# Fitting a minibinder to a viral NlpC/P60 domain

How can a small helical protein cover exposed aromatic and aliphatic side chains while satisfying the polar and charged groups around them? That is the problem posed by this site on a viral NlpC/P60 domain-containing protein. All structures and binding effects here are computed predictions, not measurements.

Target: MQAEEIVTLARSWIGTPYHNMAAAKGKGCDCLGLLRGVFAEVNGTLITSPSYKGRPPRISTGRETMLQAAKQYLVEAPRATRGPGVVLVFRTHPKLVAWHCGIMTNETDMVHSHSGREVYEVTLGERWEPKVVGAFKFPRIKD

Starting 74-residue binder: MVKVTEEQLAAFLQKEFGNPGIMEAVARLAFKEPGAEELTLDQIKAFLKEVFGAYLDESEFDKLMEKLEDFVNQ

Folding the sequences together gives this model.
Amino acid sequence: MQAEEIVTLARSWIGTPYHNMAAAKGKGCDCLGLLRGVFAEVNGTLITSPSYKGRPPRISTGRETMLQAAKQYLVEAPRATRGPGVVLVFRTHPKLVAWHCGIMTNETDMVHSHSGREVYEVTLGERWEPKVVGAFKFPRIKD
Amino acid sequence: MVKVTEEQLAAFLQKEFGNPGIMEAVARLAFKEPGAEELTLDQIKAFLKEVFGAYLDESEFDKLMEKLEDFVNQ
């Protein structure tokens, strides 16, 4: 039930242009901004001034701040976990911190944002599956 | 033959992708393993394919490398 809501919300961001450090549906976001925007919408909150009020964690060369934030705000699941609403974190090179993420829409596909493209849905496939280093679920919303 | 420094690569990547901290780290890593002060475009291309290969198709990647060459030759 919540997973279907997450997928619907994530897909509603498709077409949002890439903008570093932004989380404004239809206007601009990066990969973390997409995740933060969907997280806020699931909690019934609108982001109207995303880059100023919603500071992303600093991504630095020496610290896994994206993974640390995911562990802090989401529910960590086994790395092989796949399915609608699952958040995946990727490391594109073993000697770099993980700095990319996406929201799965089914068992094989995700919605994500990266430089050079608007938000779109893609199959993980050979390009992304080997790069997964963490899987996470949204917390249940009861309160 | 076009040679590139770590500083030139970092500046280029920051211009193209933003994320200055990550792009500095990518540039530093590209030069750390070879241990050289300058690298050829071919050496940099192989490394950047490792980092950005999931993001870019071949055409987009080729355009990125053309932009790097232009950037360095300015």

Each round mutates the binder's working design, initially this sequence, and is judged against it.

## Binder helix 3 and its surroundings

Q: Round 1 tries L56E/E60W. Leu56 makes a backbone hydrogen bond to target Arg127, and Glu60 a salt bridge with target Arg117. What happens?

A: Predicted binding is greatly reduced, with no reliable pose. Losing the charge pair may contribute, but the mutations cannot be separated.

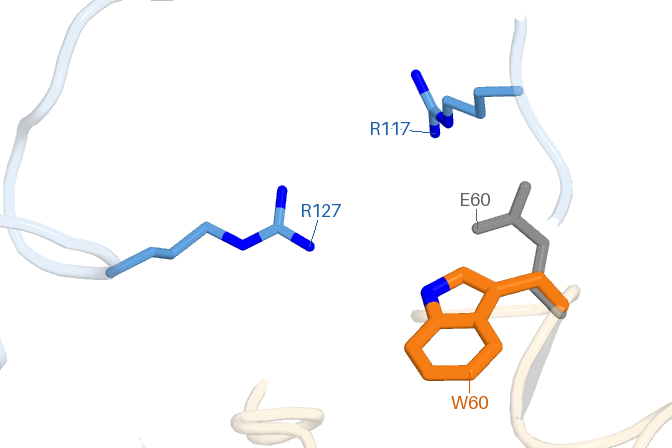
E60W overlaid on the earlier pose near target Arg117 and Arg127, with the old side chain gray, the new orange and target residues blue. In every panel, a dashed line is a polar contact in that particular model; some don't hold up in repeat predictions, and the text doesn't count them.

Q: Round 2 tests F17Y/V51E. Phe17 rests on target Ser115; Val51 contacts target His93 and Leu96, and its backbone bonds to Thr92. How does this fare?

A: The modelled interface deteriorates sharply, leaving the binder's placement uncertain. A carboxylate may suit the greasy Leu96 surface poorly.

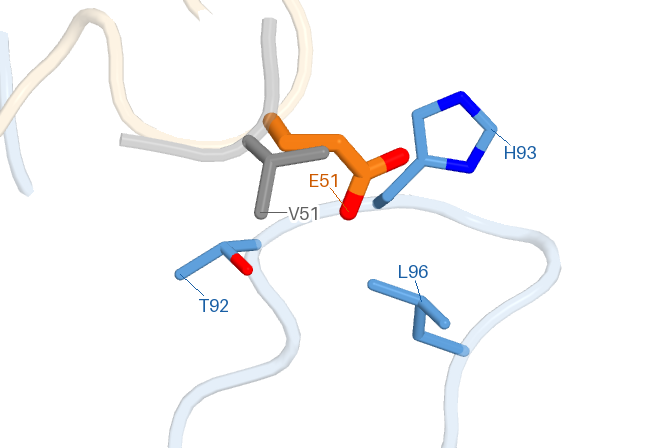
V51E overlaid near target Thr92, His93 and Leu96.

Q: Round 3 brings E33Y/E50D/Y55I. Glu33 pairs with target Lys95, Glu50 hydrogen-bonds to target His93, and Tyr55 lies against target Thr92, Trp99, His100, His114 and Trp128. What follows?

A: The trio is predicted to impair binding severely, and no dependable pose emerges. Aspartate and isoleucine may both lack the necessary reach.

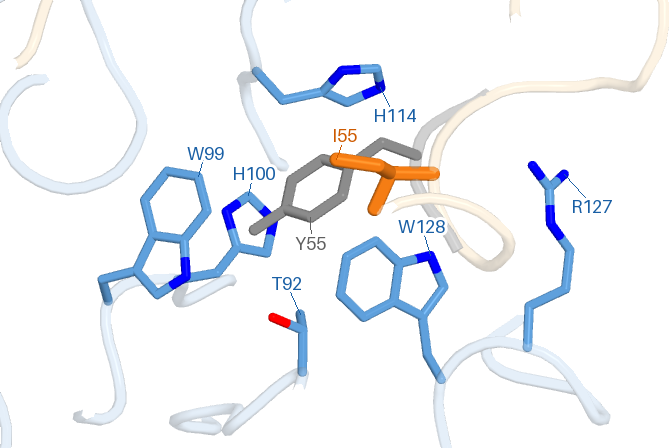
Y55I overlaid among target Trp99, His100, His114 and Trp128.

## The edges of the interface

Q: Round 4 makes G21E, where glycine only grazes target Thr61. Does it matter?

A: Predicted binding is essentially unchanged, and the mutation is not kept. Glu21 forms a salt bridge with target Arg58, perhaps too exposed to water to add much.

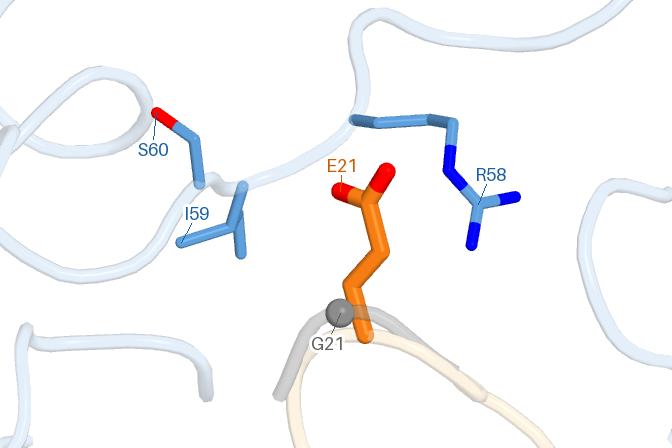
G21E beside target Arg58, Ile59 and Ser60.

Q: Round 5 introduces N19F. Asn19 brushes target Tyr18, Asn20 and Trp99. What is the effect?

A: The design is predicted to bind about as before, so Asn19 stays. Phe19 packs against target Ile59 and Trp99, possibly offset by binder Leu29 and Tyr55 losing target His93 and Thr92, respectively.

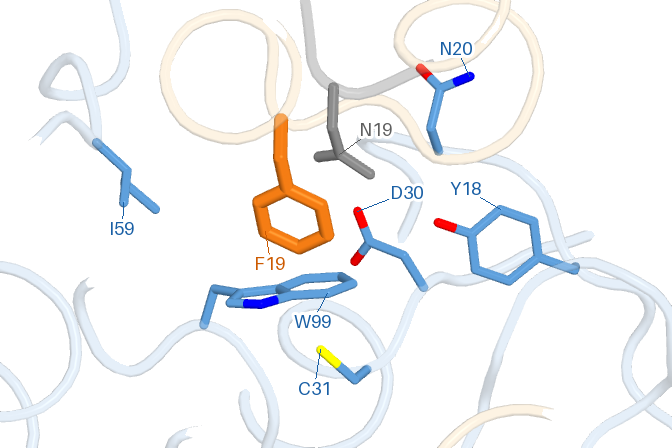
N19F near target Asn20, Ile59 and Trp99.

Q: Round 6 tries M65A in helix 4, where methionine has no lasting target contact. What results?

A: Predicted binding holds steady, and Met65 is retained. Alanine is equally uninvolved, and a new backbone hydrogen bond from binder Asn19 to target Asn20 brings no evident benefit.

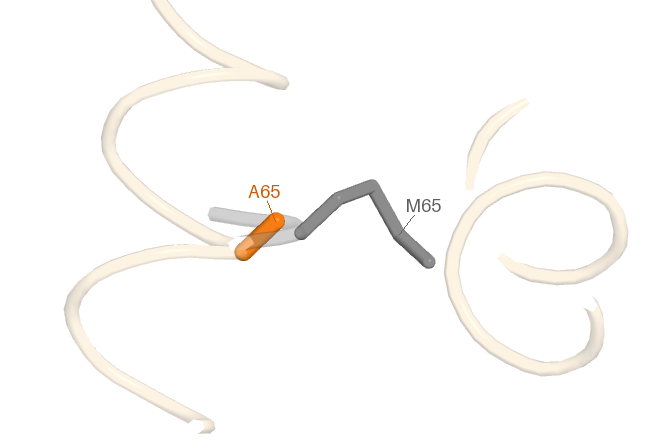
M65A, with no target residue close enough to draw.

## Around target His93, Lys95 and Trp99

Q: Round 7 combines L29N/E33D/F52V. Leu29 touches target His93, Lys95 and Leu96, Glu33 pairs with that lysine, and Phe52 meets target Trp99. What happens?

A: The variant is predicted to bind far more weakly, without a trustworthy pose. Reduced nonpolar surface and a shorter acid could each contribute.

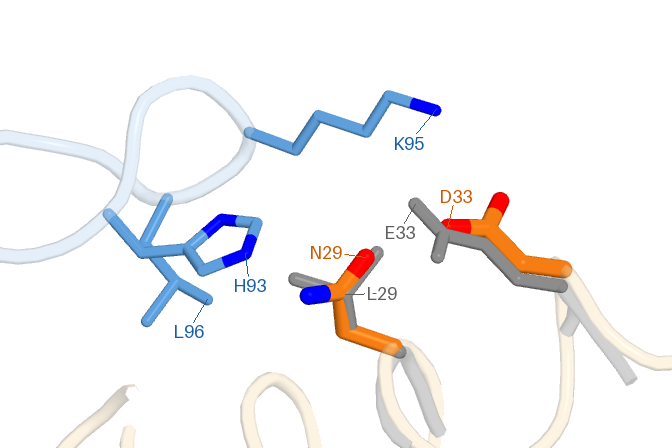
L29N/E33D overlaid near target His93, Lys95 and Leu96.

Q: Round 8 tests E50W alone, replacing the hydrogen-bond partner of target His93. How does it fare?

A: Predicted binding falls steeply, and the pose becomes uncertain. This position seems sensitive, whether to losing the carboxylate or to gaining a bulky ring.

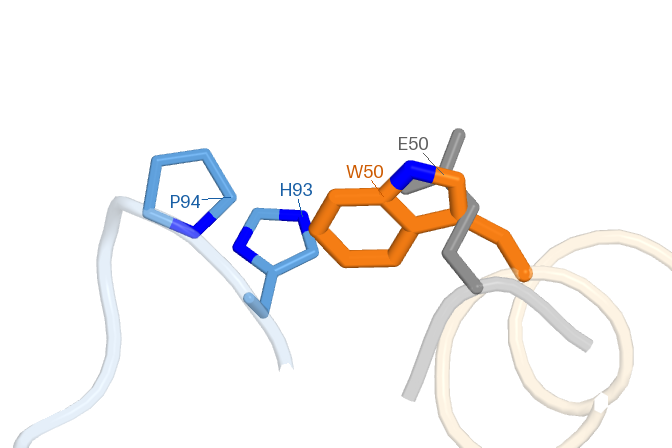
E50W overlaid beside target His93 and Pro94.

Q: Round 9 pairs F52E/E60W, changing the partners of target Trp99 and Arg117, respectively. What follows?

A: The modelled interface deteriorates badly, with no settled pose. The pair plausibly puts charge where packing is needed and removes it where it is useful.

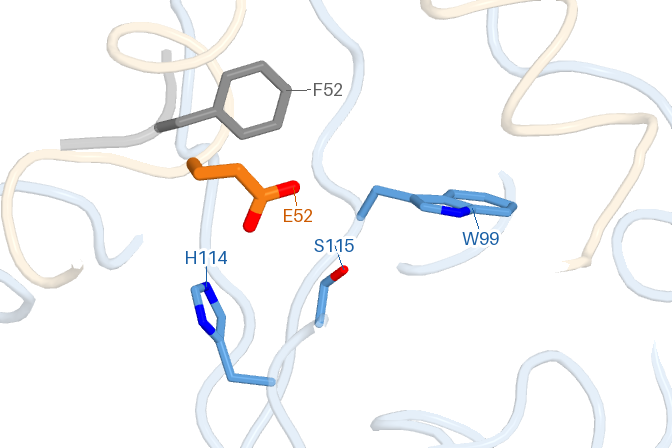
F52E near target Trp99, His114 and Ser115.

Q: Round 10 makes L29F/A54K. Leu29 lies on target His93, Lys95 and Leu96; Ala54 touches target Arg127 and Trp128, with a backbone bond to the arginine. What results?

A: Predicted binding is much reduced, and placement is unreliable. Either larger side chain might crowd the interface, and lysine adds charge beside a basic patch.

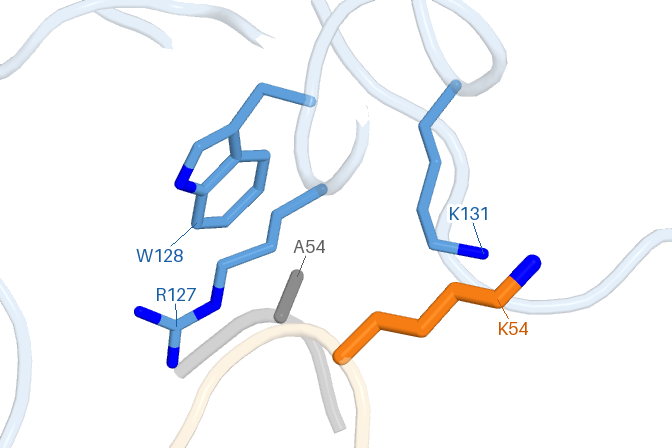
A54K overlaid near target Arg127, Trp128 and Lys131.

Q: Round 11 tries L29V/E33L/V51P, three positions contacting the target loop from Thr92 to Leu96. What is the effect?

A: The combination is predicted to impair binding heavily, yielding no credible pose. The Lys95 salt bridge becomes impossible, and proline may distort helix 3.

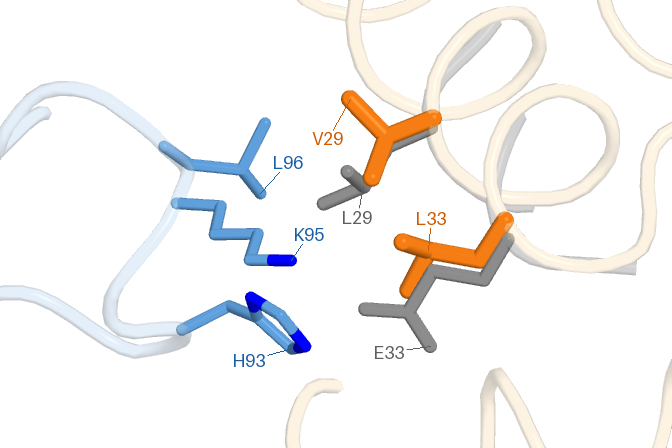
L29V/E33L overlaid near target His93, Lys95 and Leu96.

Q: Round 12 tests N19S/F52M. Asn19 skims target Tyr18, Asn20 and Trp99, while Phe52 packs against that tryptophan. What happens?

A: Predicted binding is reduced, though less drastically, and the pose is doubtful. Methionine may only partly replace the ring, but serine's share is unknown.

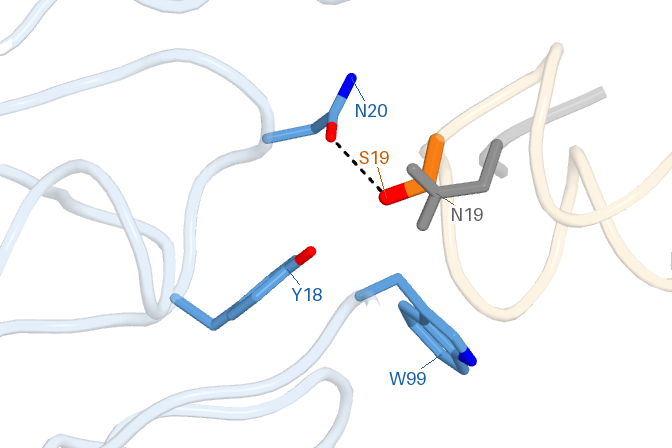
N19S near target Tyr18, Asn20 and Trp99.

## Around target Ser115 and Arg127

Q: Round 13 introduces F17I, where phenylalanine rests on target Ser115. How does it fare?

A: The modelled interface improves greatly, and this becomes the working design. Ile17 only lightly touches target Tyr18, Trp99 and Ser115. Binder Tyr55 leaves target Thr92 and gains hydrogen bonds to Ser115, including its backbone. The smaller side chain may let its neighbours settle better.

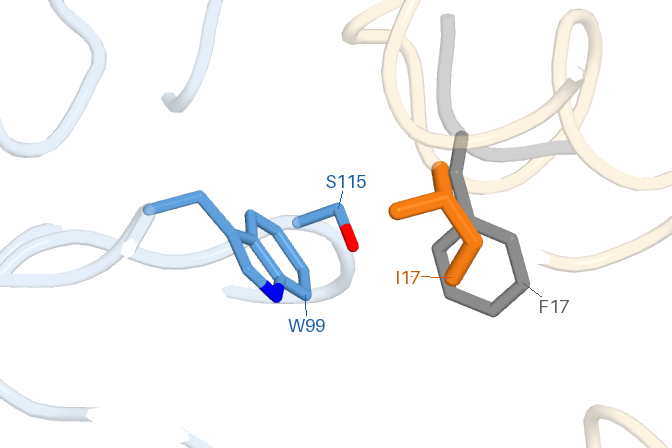
F17I beside target Trp99 and Ser115.

Q: Round 14 brings I17S/A54R/E60F. Ile17 grazes target Tyr18, Trp99 and Ser115; Ala54 meets target Arg127, Trp128 and Lys131; Glu60 pairs with target Arg117. What follows?

A: The variant is predicted to bind much more weakly, with no dependable pose. Lost nonpolar bulk, crowding at 54 and the missing salt bridge are all candidates.

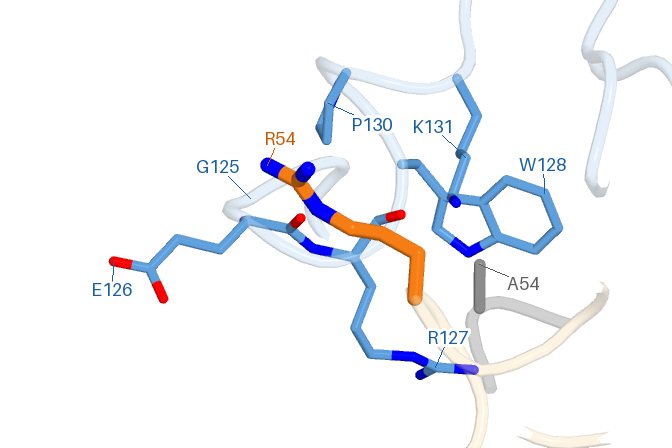
A54R overlaid near target Arg127, Trp128 and Lys131.

Q: Round 15 combines G21Q/M23Y/L56N. Gly21 skims target Thr61, Met23 packs against target Trp99, and Leu56 now brushes target His114, Ser115 and Arg127. What results?

A: Predicted binding drops sharply, and the pose is unresolved. Since position 21 tolerated glutamate, suspicion leans toward the other two.

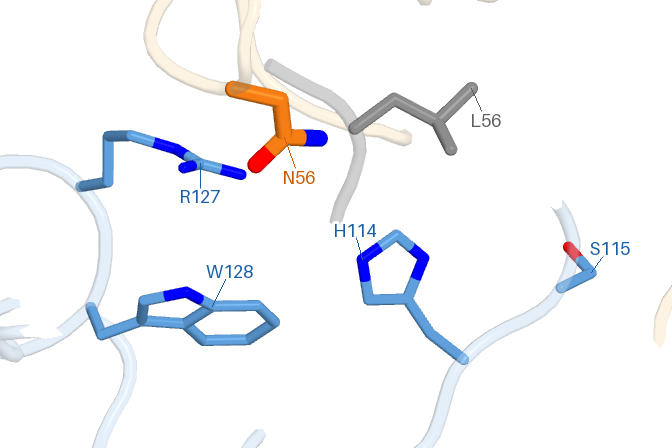
L56N overlaid near target His114, Ser115 and Arg127.

Q: Round 16 makes A54E alone. Alanine sits against target Arg127, Trp128 and Lys131. What happens?

A: Glutamate is predicted to impair binding greatly. It forms a salt bridge with target Lys131, and backbone bonds appear elsewhere. However, binder Val51 loses its bond to target Thr92, and binder Tyr55 loses its Trp128 packing and a Ser115 bond. With lysine and arginine also in poorly faring variants, size may matter more here than charge.

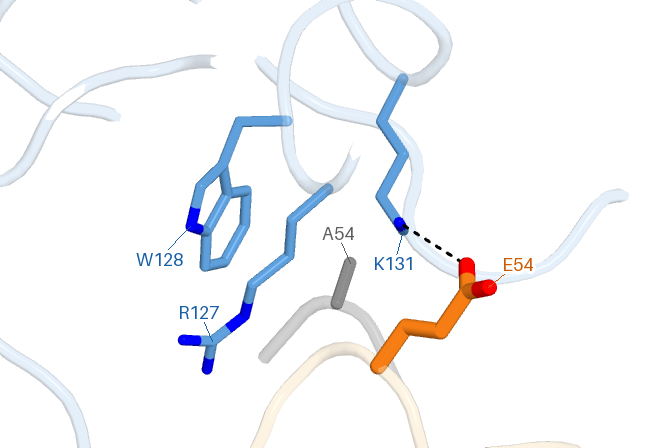
A54E beside target Arg127, Trp128 and Lys131.

## Around target Trp99 and His114

Q: Round 17 tries N19F/L56Y. Asn19 now hydrogen-bonds to target Tyr18 and Asn20 and touches Trp99; Leu56 grazes target His114, Ser115 and Arg127. What is the effect?

A: Predicted binding is improved, and both mutations are kept. Phe19 retains the backbone bond to target Asn20 and packs against Asp30 and Trp99. Tyr56 lies on target His114 and Ser115, bonding to the serine's backbone as binder Tyr55 lets go of that residue. N19F was neutral earlier, which points toward Tyr56, but the background has since changed.

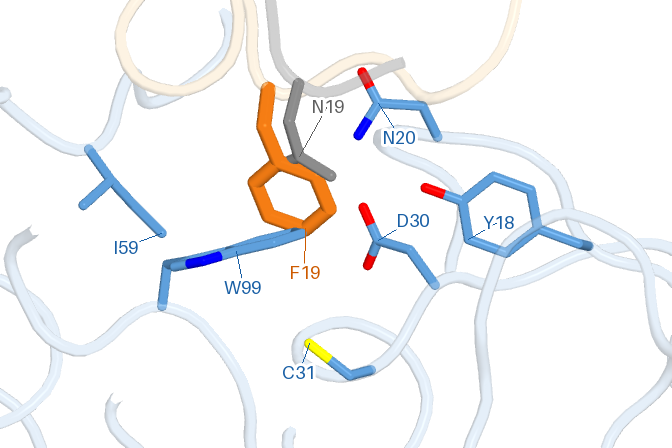
N19F near target Asn20, Asp30 and Trp99.

Q: Round 18 tests Y55M/K63S/E69K. Tyr55 contacts target Thr92, Trp99, His100, His114 and Trp128; Lys63 and Glu69 have no steady partners. What follows?

A: The modelled interface improves, and all three enter the working design. Met55 keeps those contacts except Thr92, while Ser63 and Lys69 remain unengaged. A long, flexible chain may fit these rings better than branched isoleucine, though no variant isolates it.

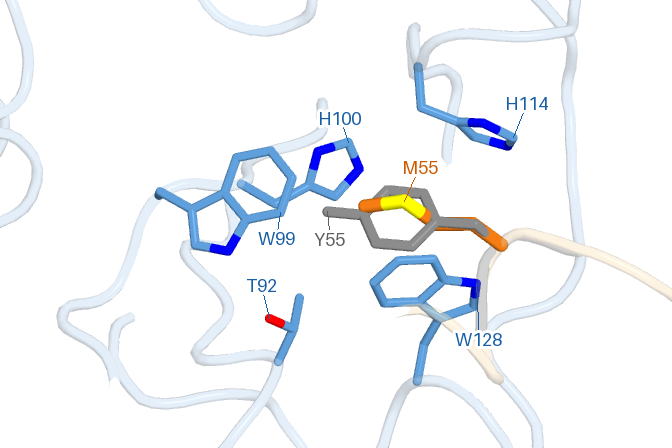
Y55M among target Trp99, His100, His114 and Trp128.

Q: Round 19 pairs I22M/Y56F. Ile22 packs against target Ile59 and Trp99; Tyr56 touches target His114 and hydrogen-bonds to the Ser115 backbone. What results?

A: Predicted binding is greatly reduced. Met22 trades target Ile59 for Leu96. Phe56 still touches target Ser115 but loses the hydrogen bond and His114, and binder Ile17 slips off Ser115. The missing hydroxyl is a plausible cause, as is the repacking at 22.

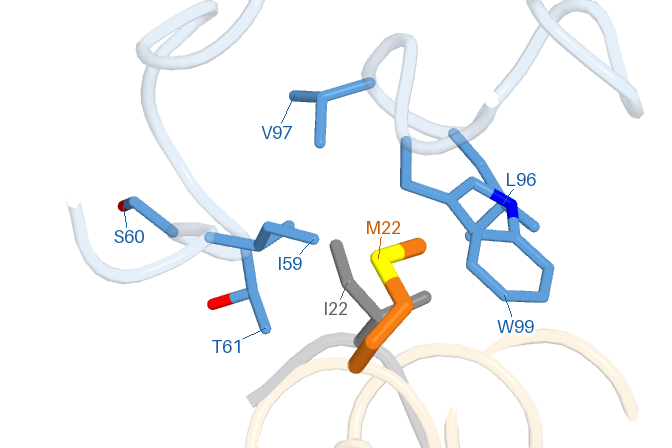
I22M near target Ile59, Leu96 and Trp99.

## What this target wants

The best design comes from round 18 and carries F17I/N19F/Y55M/L56Y/K63S/E69K. It is predicted to bind far more tightly than the start, with a confidently modelled interface.

Final binder: MVKVTEEQLAAFLQKEIGFPGIMEAVARLAFKEPGAEELTLDQIKAFLKEVFGAMYDESEFDSLMEKLKDFVNQ

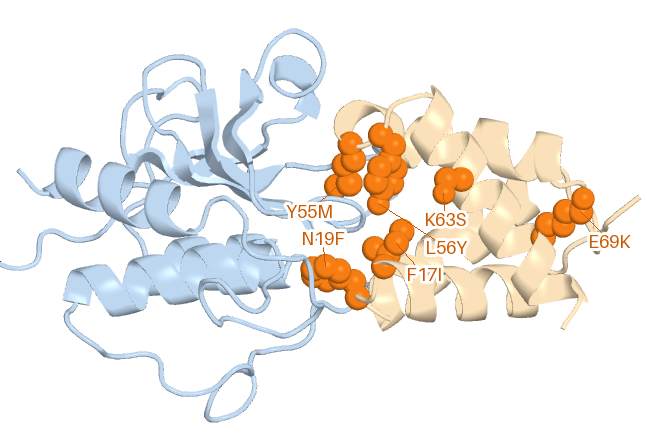
The final complex, with the target pale blue, the binder pale orange and side chains differing from the start as orange spheres.

The predictions favor nonpolar cover for target Trp99, supplied by binder Phe19, Ile22, Met23, Phe52 and Met55, with binder Val26 and Leu29 on target Leu96. Near target Ser115, they favor isoleucine over phenylalanine at 17, and tyrosine at 56, which can both pack and donate a hydrogen bond. Around this core, they favor keeping binder Glu33, Glu50 and Glu60 opposite target Lys95, His93 and Arg117, and small Ala54 against target Trp128.

They disfavor a bulky ring at 50 and long charged side chains at 54, even one that forms a salt bridge. Charge at 51 or 52 and loss of the acids at 33 or 60 also look risky, though that evidence comes only from combined mutations.